The target is an archaeal protein annotated as containing a methyltransferase small domain, and the sequence used here may be only one domain of it. Its site combines helical surface, glycine-rich loops and neighbouring strands. The binder is a helical miniprotein of 89 residues.

Target sequence: MKQKELEMALQSLKAHDNPEPGLEQYPTPPAIAADVLYTAFGMGDIGGKRVVDLGCGTGIFAIGASMLGAQEVTGVDIDPKIMKAARANAEAVGCDITFIETDVTGIEGRFDTCIQNPPFGAQRKHADLPFLHKSLEIAGVVYTLHNSLTSDFIEREVKGLRREICFRKRYSFELKHSFKFHRKEREFVDVTMFRIE

Starting binder: NKRLARLSESYERTSQAIFVMIETGDYTEEDLRAAVEFFEEYGVDDLAEAFEELREAVRAGDEAAIERAIDRVKDALYAEAEEMARLRR

Co-folded model of the target and the binder:
């Protein structure tokens, strides 16, 4: 499966409405999700691996990891409404994914790889920190997306945990907005992906 | 067996570094030559050939050939990742 084919498959999942794009939530665009997944796949972190998606939303990372040949995939989210959509998406594609409805801090076990897009913490300071800490506790390799404005803080946290950021990639997430003065400006948030081992 | 030698930590870490340099675009012609030699050493001929094509395109300064060669390199890297996942089972 080529990256464009994965993107198209993930775009069909986006046909299900996300519940609400709260101030701390930016759904992963399909093109960016496909790029993150293919980066992890090319690094050998998906094929034949046990993968977990913390804060899985509608399942875009979990379903993509399953399509790329993960040995097993677990999706975790606290929101029962979005988990209903995630299960429906997985069923429609024919992916076998274990979905667990719980707070991320309650997940236990061992995984090879975590892929996550946690809340960005704009209104609640460090809302992403429990995700960062849990992912590093349960997985040998973590792909985690954070608001680029917080990159220095994330790097300091990872170093303090004696883990290593071995790869970074920046993305521009387009926000869905009515442009007040319609000067054709699109609003974007800069997001940095970190690969941590 | 060359297939099993590719399961080594040394091969894995070097292959990851090569993947990163392609993803970042941060490579020289010498880096590409080193990649050709590396994959030849492990008998991964599809990758060696793909990197040689990219090296030739870079030497020629041919932007369209570079884009095509990068696509070929990425396809070969993904095929290797799939094969390595299969070998680990």
């Amino acid at each position: 499966m080529k990256q464009k084919e994965l993107e198209m498959a993930l775009q069909s999942l986006k046909a299900h409405d996300n519940p609400e794009p709260g101030l701390e939530q930016y759904p992963t665009p399909p093109a960016i999700a496909a790029d993150v997944l293919y980066t992890a796949f090319g690094m050998g972190d998906i094929g034949g691996k046990r993968v977990v998606d913390l804060g899985c939303g509608t399942g875009i990372f979990a379903i993509g990891a399953s399509m790329l040949g993960a040995q097993e995939v677990t999706g975790v989210d606290i929101d029962p409404k979005i988990m209903k959509a995630a299960r429906a998406n997985a069923e429609a594609v024919g992916c076998d994914i274990t979905f667990i409805e719980t707070d991320v801090t309650g997940i236990e076990g061992r995984f090879d790889t975590c892929i996550q897009n946690p809340p960005f913490g704009a209104q609640r300071k460090h809302a992403d920190l429990p995700f960062l800490h849990k992912s590093l506790e349960i997985a040998g390799v973590v792909y985690t997306l954070h608001n680029s404005l917080t990159s220095d803080f994330i790097e300091r946290e990872v170093k303090g945990l004696r883990r290593e950021i071995c790869f970074r990639k920046r993305y521009s997430f387009e926000l869905k907005h009515s442009f007040k003065f319609h000067r054709k400006e699109r609003e974007f948030v800069d997001v940095t992906m970190f690969r941590i081992e | 067996n060359k297939r099993l030698a590719r399961l080594s930590e040394s091969y894995e870490r070097t292959s990851q570094a090569i993947f990163v340099m392609i993803e970042t675009g941060d490579y020289t012609e010498e880096d590409l030559r080193a990649a050709v030699e590396f994959f030849e050493e492990y008998g991964v001929d599809d990758l060696a050939e793909a990197f040689e094509e990219l090296r030739e395109a870079v030497r020629a300064g041919d932007e369209a050939a570079i884009e095509r060669a990068i696509d070929r390199v990425k396809d070969a890297l993904y095929a290797e990742a799939e094969e390595m996942a299969r070998l680990r089972r």

All structures and outcomes here are computed predictions, untested by experiment.

At the start, the binder's second helix lays Gln16, Phe19 and Val20 against target Met43, while its fifth helix sets Tyr78 and Ala81 against target Phe41.

The first mutant has aspartate in place of Arg13 and glycine in place of Ala81. Predicted binding is far weaker. Arg13 forms a salt bridge with target Glu197, which aspartate would probably repel, and glycine removes the methyl group resting on target Phe41. The mutant cannot be placed reliably, and the starting design remains the current lead.

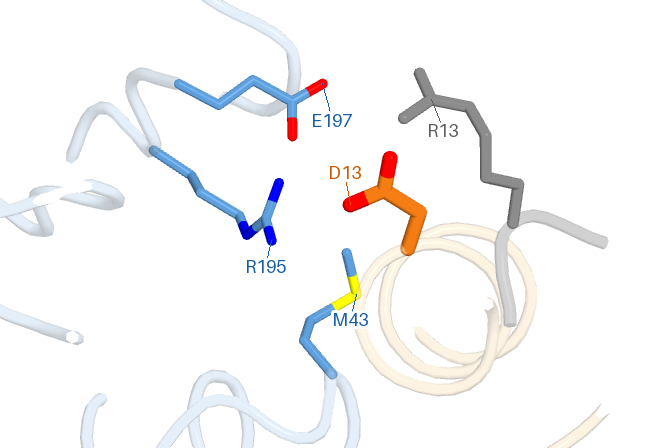
Aspartate in place of Arg13, overlaid on the earlier pose, with the old side chain gray, the new one orange and target Met43, Arg195 and Glu197 blue. In every panel, a dashed line is a polar contact in that particular model; the text counts only contacts that most of the models share.

With tyrosine in place of Ser15 and tryptophan in place of Lys74, the binder comes out far ahead in the prediction. Ser15 has no lasting contact, whereas tyrosine reaches target Met43 and hydrogen-bonds to the backbone of target Gly42. Position 74 engages the target in neither form, so tyrosine is the likelier contributor, though it is not tested alone.

Elsewhere, binder Glu12 pairs with target Lys49, and binder Gln16 gains hydrogen bonds to target Asp45 and Arg195. The salt bridges of binder Arg13 and Asp75 lapse, as does the contact of Phe19 with target Thr39. This mutant becomes the current lead.

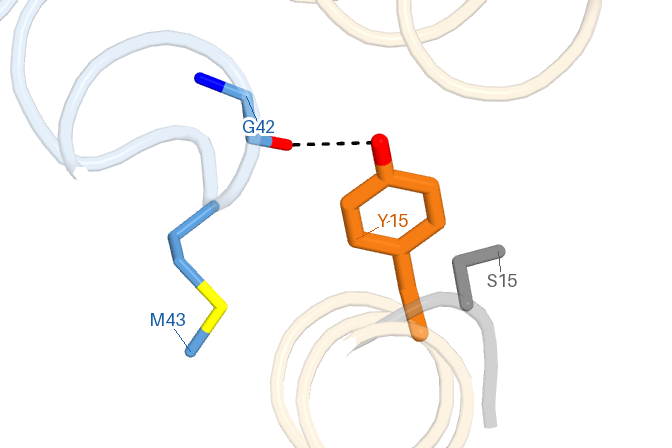
Tyrosine in place of Ser15, beside target Gly42 and Met43.

Leucine in place of Glu12, together with tyrosine in place of Phe19, is predicted to be very harmful. The first mutation removes the charge paired with target Lys49, and the second adds a hydroxyl to a ring lying on target Gly42 and Met43. No dependable complex emerges to show which matters more.

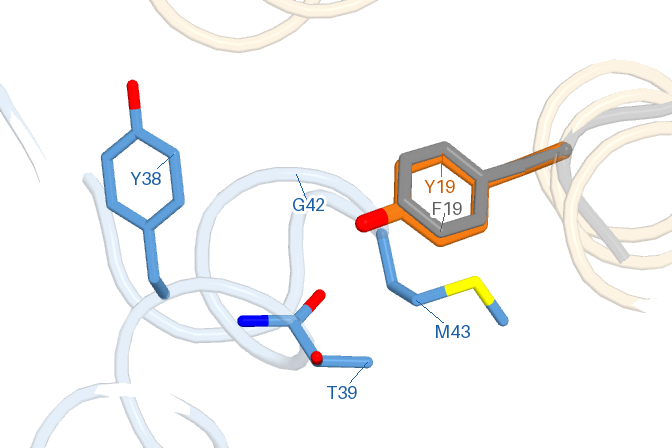
Tyrosine in place of Phe19, overlaid on the earlier pose near target Gly42 and Met43.

Next come isoleucine in place of Phe19 and tryptophan in place of Ala81, a pair expected to hurt badly. Ala81 sits against target Phe41 and Gly42, where an indole may find no room, and branched isoleucine may cover target Gly42 and Met43 less well than a flat ring. The mutant's position on the target is uncertain.

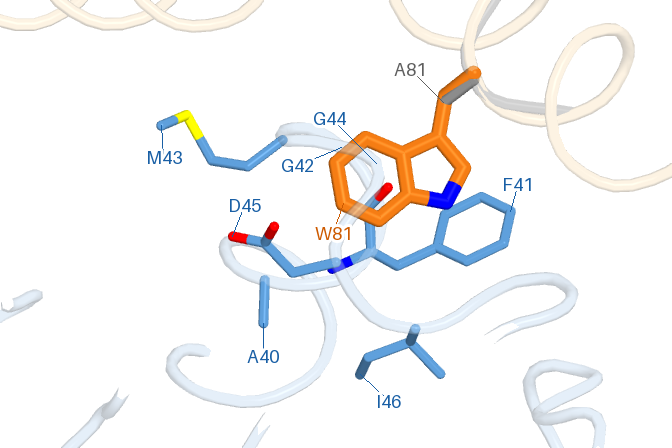
Tryptophan in place of Ala81, overlaid on the earlier pose near target Phe41 and Gly42.

When leucine in place of Glu12 is combined with serine in place of Arg88, predicted binding is much weaker. In the current lead, Arg88 lies along target Gly48 and Lys49, despite the lysine's like charge, and hydrogen-bonds to the backbone of target Gly47. Serine is probably too short to do this. The Glu12 salt bridge is also forfeited, and no clear binding mode remains.

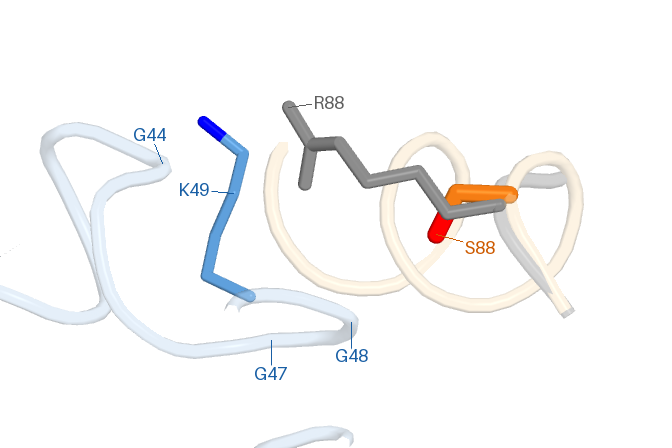
Serine in place of Arg88, overlaid on the earlier pose near target Gly47, Gly48 and Lys49.

A mutant with glutamate in place of Leu4 and tyrosine in place of Phe19 falls far behind in the prediction. It has no reliable placement. Leu4, in the binder's first helix, makes no lasting target contact, so any effect there may act through the fold. At position 19, a hydroxyl may be costly to bury against the target.

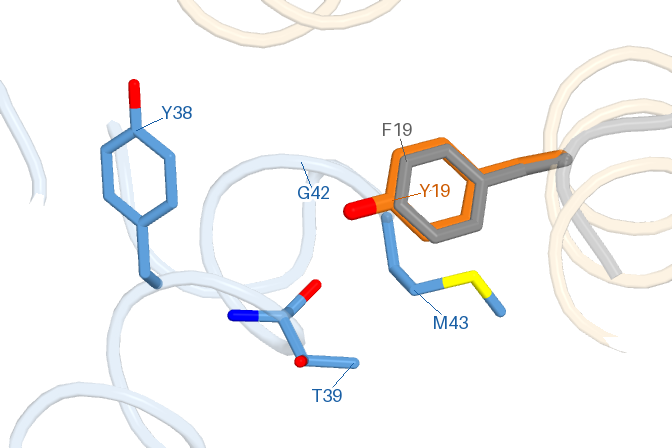
Tyrosine in place of Phe19, superimposed on the earlier pose beside target Tyr38, Thr39, Gly42 and Met43.

Pairing tyrosine in place of Phe19 with methionine in place of Arg88 is predicted to be harmful. Tyrosine still covers target Gly42 and Met43, so it can be accommodated. Methionine keeps the contacts with target Gly48 and Lys49 and removes the like charge, but gives up the hydrogen bond to target Gly47. Either that loss or the added hydroxyl could explain the decline.

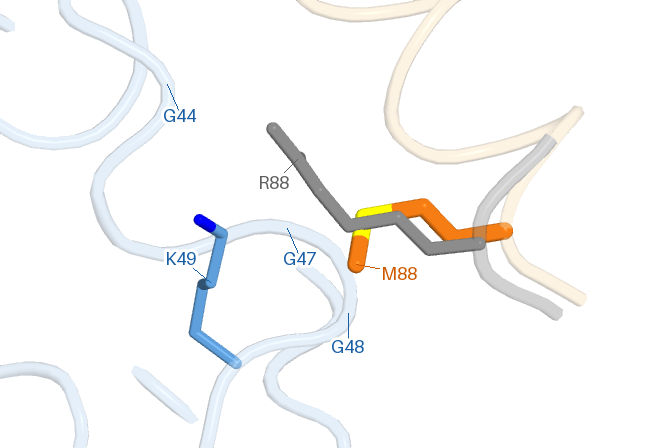
Methionine in place of Arg88, beside target Gly47, Gly48 and Lys49.

Arginine in place of Glu12 and serine in place of Gln16 are together expected to hurt greatly. Gln16 hydrogen-bonds to the target at Asp45, Arg195 and the Met43 backbone, a span serine is unlikely to cover. Arginine brings a positive charge to the former partner of target Lys49. Both explanations are inferences, since the mutant does not dock convincingly.

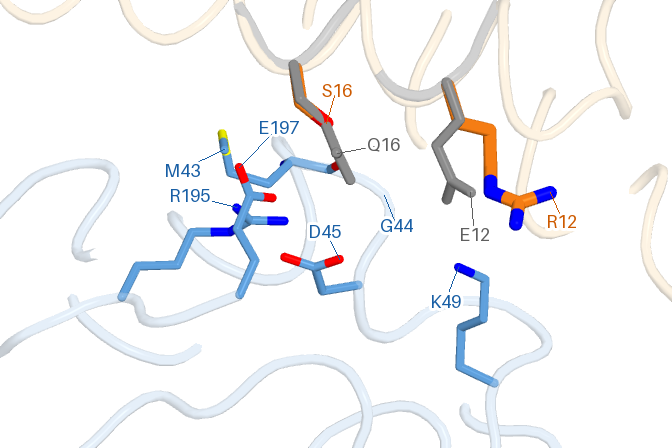
Serine in place of Gln16 and arginine in place of Glu12, overlaid on the earlier pose near target Met43, Asp45, Lys49 and Arg195.

With isoleucine in place of Tyr78 and methionine in place of Ala81, predicted binding is far weaker. Tyr78 rests on target Tyr38, Phe41 and Gly42 and hydrogen-bonds to the Tyr38 backbone. Isoleucine offers neither ring nor hydroxyl, and methionine may crowd the space alanine occupies. The modelled arrangement is too uncertain to confirm either effect.

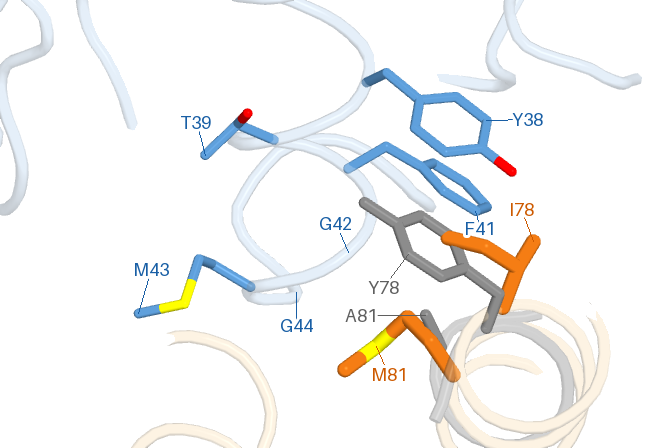
Isoleucine in place of Tyr78 and methionine in place of Ala81, with target Tyr38, Phe41 and Gly42.

Another mutant carries tyrosine in place of Glu12 and arginine in place of Ala81. It comes out far behind in the prediction, without a well-defined complex. The salt bridge to target Lys49 is no longer possible, and a long, charged side chain probably fits poorly against target Phe41 and Gly42.

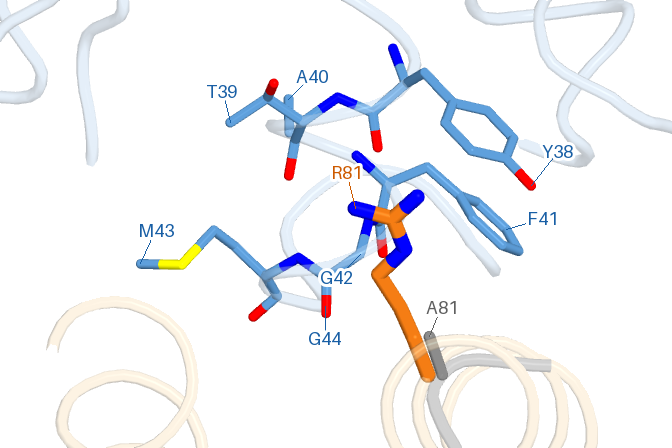
Arginine in place of Ala81, overlaid on the earlier pose near target Phe41 and Gly42.

Alanine in place of Glu12, with leucine in place of Glu23, is predicted to be helpful. The salt bridges to target Lys49 and Lys169 disappear, as does the bond from binder Gln16 to target Arg195. Alanine makes no lasting contact, but leucine settles against target Phe167. Nonpolar packing there may outweigh ion pairs that compete with water, and the Glu12 bridge appears dispensable. Both mutations pass into the current lead.

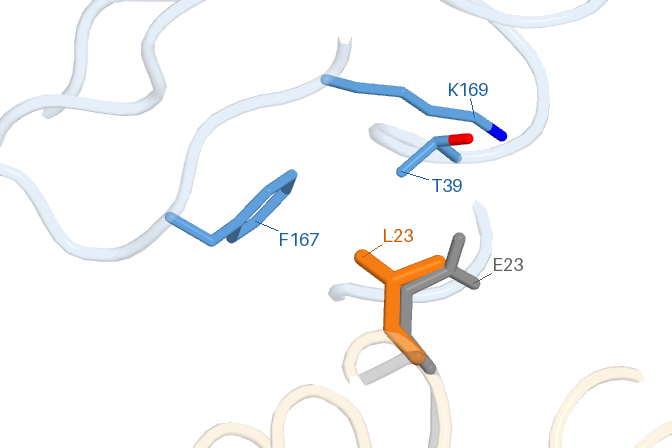
Leucine in place of Glu23, beside target Thr39, Phe167 and Lys169.

Introducing arginine in place of Leu4 and leucine in place of Tyr15 makes predicted binding much weaker. Position 4 still has no regular partner on the target. Leu15 keeps neither the hydrogen bond to target Gly42 nor the contact with target Met43, and binder Arg88 lets go of target Gly47 and Gly48. This supports a role for Tyr15, although position 4 may contribute indirectly.

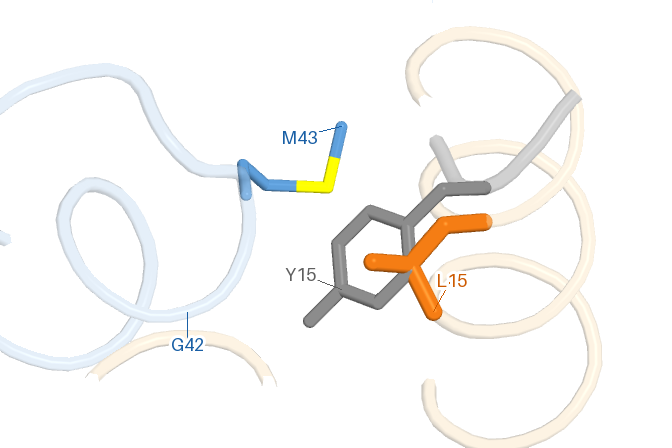
Leucine in place of Tyr15, with target Gly42 and Met43.

Leucine in place of Ala81 and glutamate in place of Ala85 are predicted to be very harmful together. The alanines lie close to the target, Ala81 at Phe41 and Gly42, and Ala85 at Gly47. Bulk at the first or charge at the second may hold the helix away, though the mutant yields no trustworthy complex to inspect.

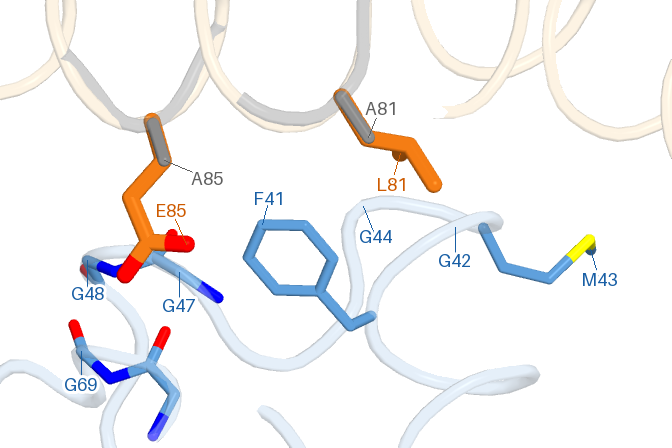
Leucine in place of Ala81 and glutamate in place of Ala85, overlaid on the earlier pose near target Phe41, Gly42 and Gly47.

The mutant with tryptophan in place of Tyr15 and arginine in place of Glu82 comes out behind in the prediction. Tryptophan keeps the bond to target Gly42 but loses contact with target Met43. Arginine touches target Phe41, as glutamate does, and adds a hydrogen bond to target Tyr38. Binder Ala85 also reaches Phe41, but binder Tyr78 loses that contact and its backbone hydrogen bond, and Ala81 leaves target Gly42. The gains apparently fail to offset the losses.

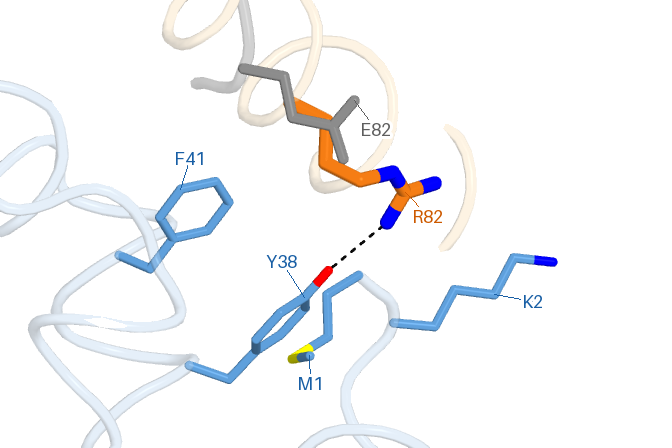
Arginine in place of Glu82, beside target Tyr38 and Phe41.

Leucine in place of Ala12, with threonine in place of Ala85, is expected to help. Leucine only grazes target Met43, Gly44 and Lys49, threonine keeps alanine's contact with target Gly47, and binder Arg88 gains a hydrogen bond to the backbone of target Gly44. These changes do not reveal which mutation is responsible. They do suggest that the earlier setbacks involving Leu12 reflect its partner mutations or the different background.

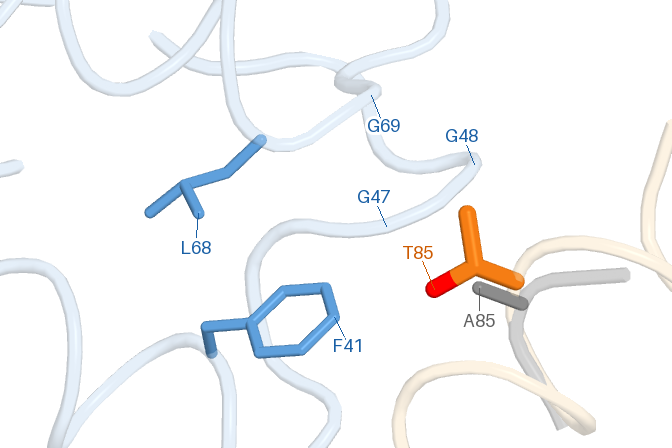
Threonine in place of Ala85, with target Phe41, Gly47 and Leu68.

This last mutant is the best design overall, far ahead of the start in the prediction and with a confidently modelled interface. It differs from the starting binder by Leu12, Tyr15, Leu23, Trp74 and Thr85.

Final binder: NKRLARLSESYLRTYQAIFVMILTGDYTEEDLRAAVEFFEEYGVDDLAEAFEELREAVRAGDEAAIERAIDRVWDALYAEAEEMTRLRR

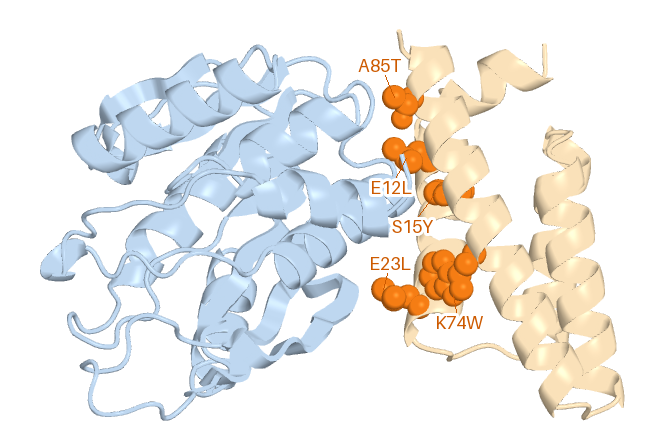
The final complex, with the target pale blue, the binder pale orange and side chains that differ from the start as orange spheres.

The predictions favor a binder that covers the target's surface around Phe41, Gly42 and Met43 and hydrogen-bonds to the nearby backbone. On the binder's second helix, that means tyrosine at 15, glutamine at 16 and phenylalanine at 19 around target Met43, with nonpolar Val20 and Leu23 against target Phe167. On the fifth helix, they favor tyrosine at 78, alanine at 81, a compact uncharged residue at 85, and arginine at 88 to reach the backbone of target Gly44 and Gly47. Binder Glu82 and Arg89 complete the interface at target Phe41 and Gly69, respectively.

Salt bridges appear less important than this close fit. Because the mutations come in pairs, individual blame is tentative, but the predictions argue against glycine or bulky residues at binder position 81, charge at 4 or 85, and the tested replacements of Tyr15, Gln16, Phe19, Tyr78 and Arg88.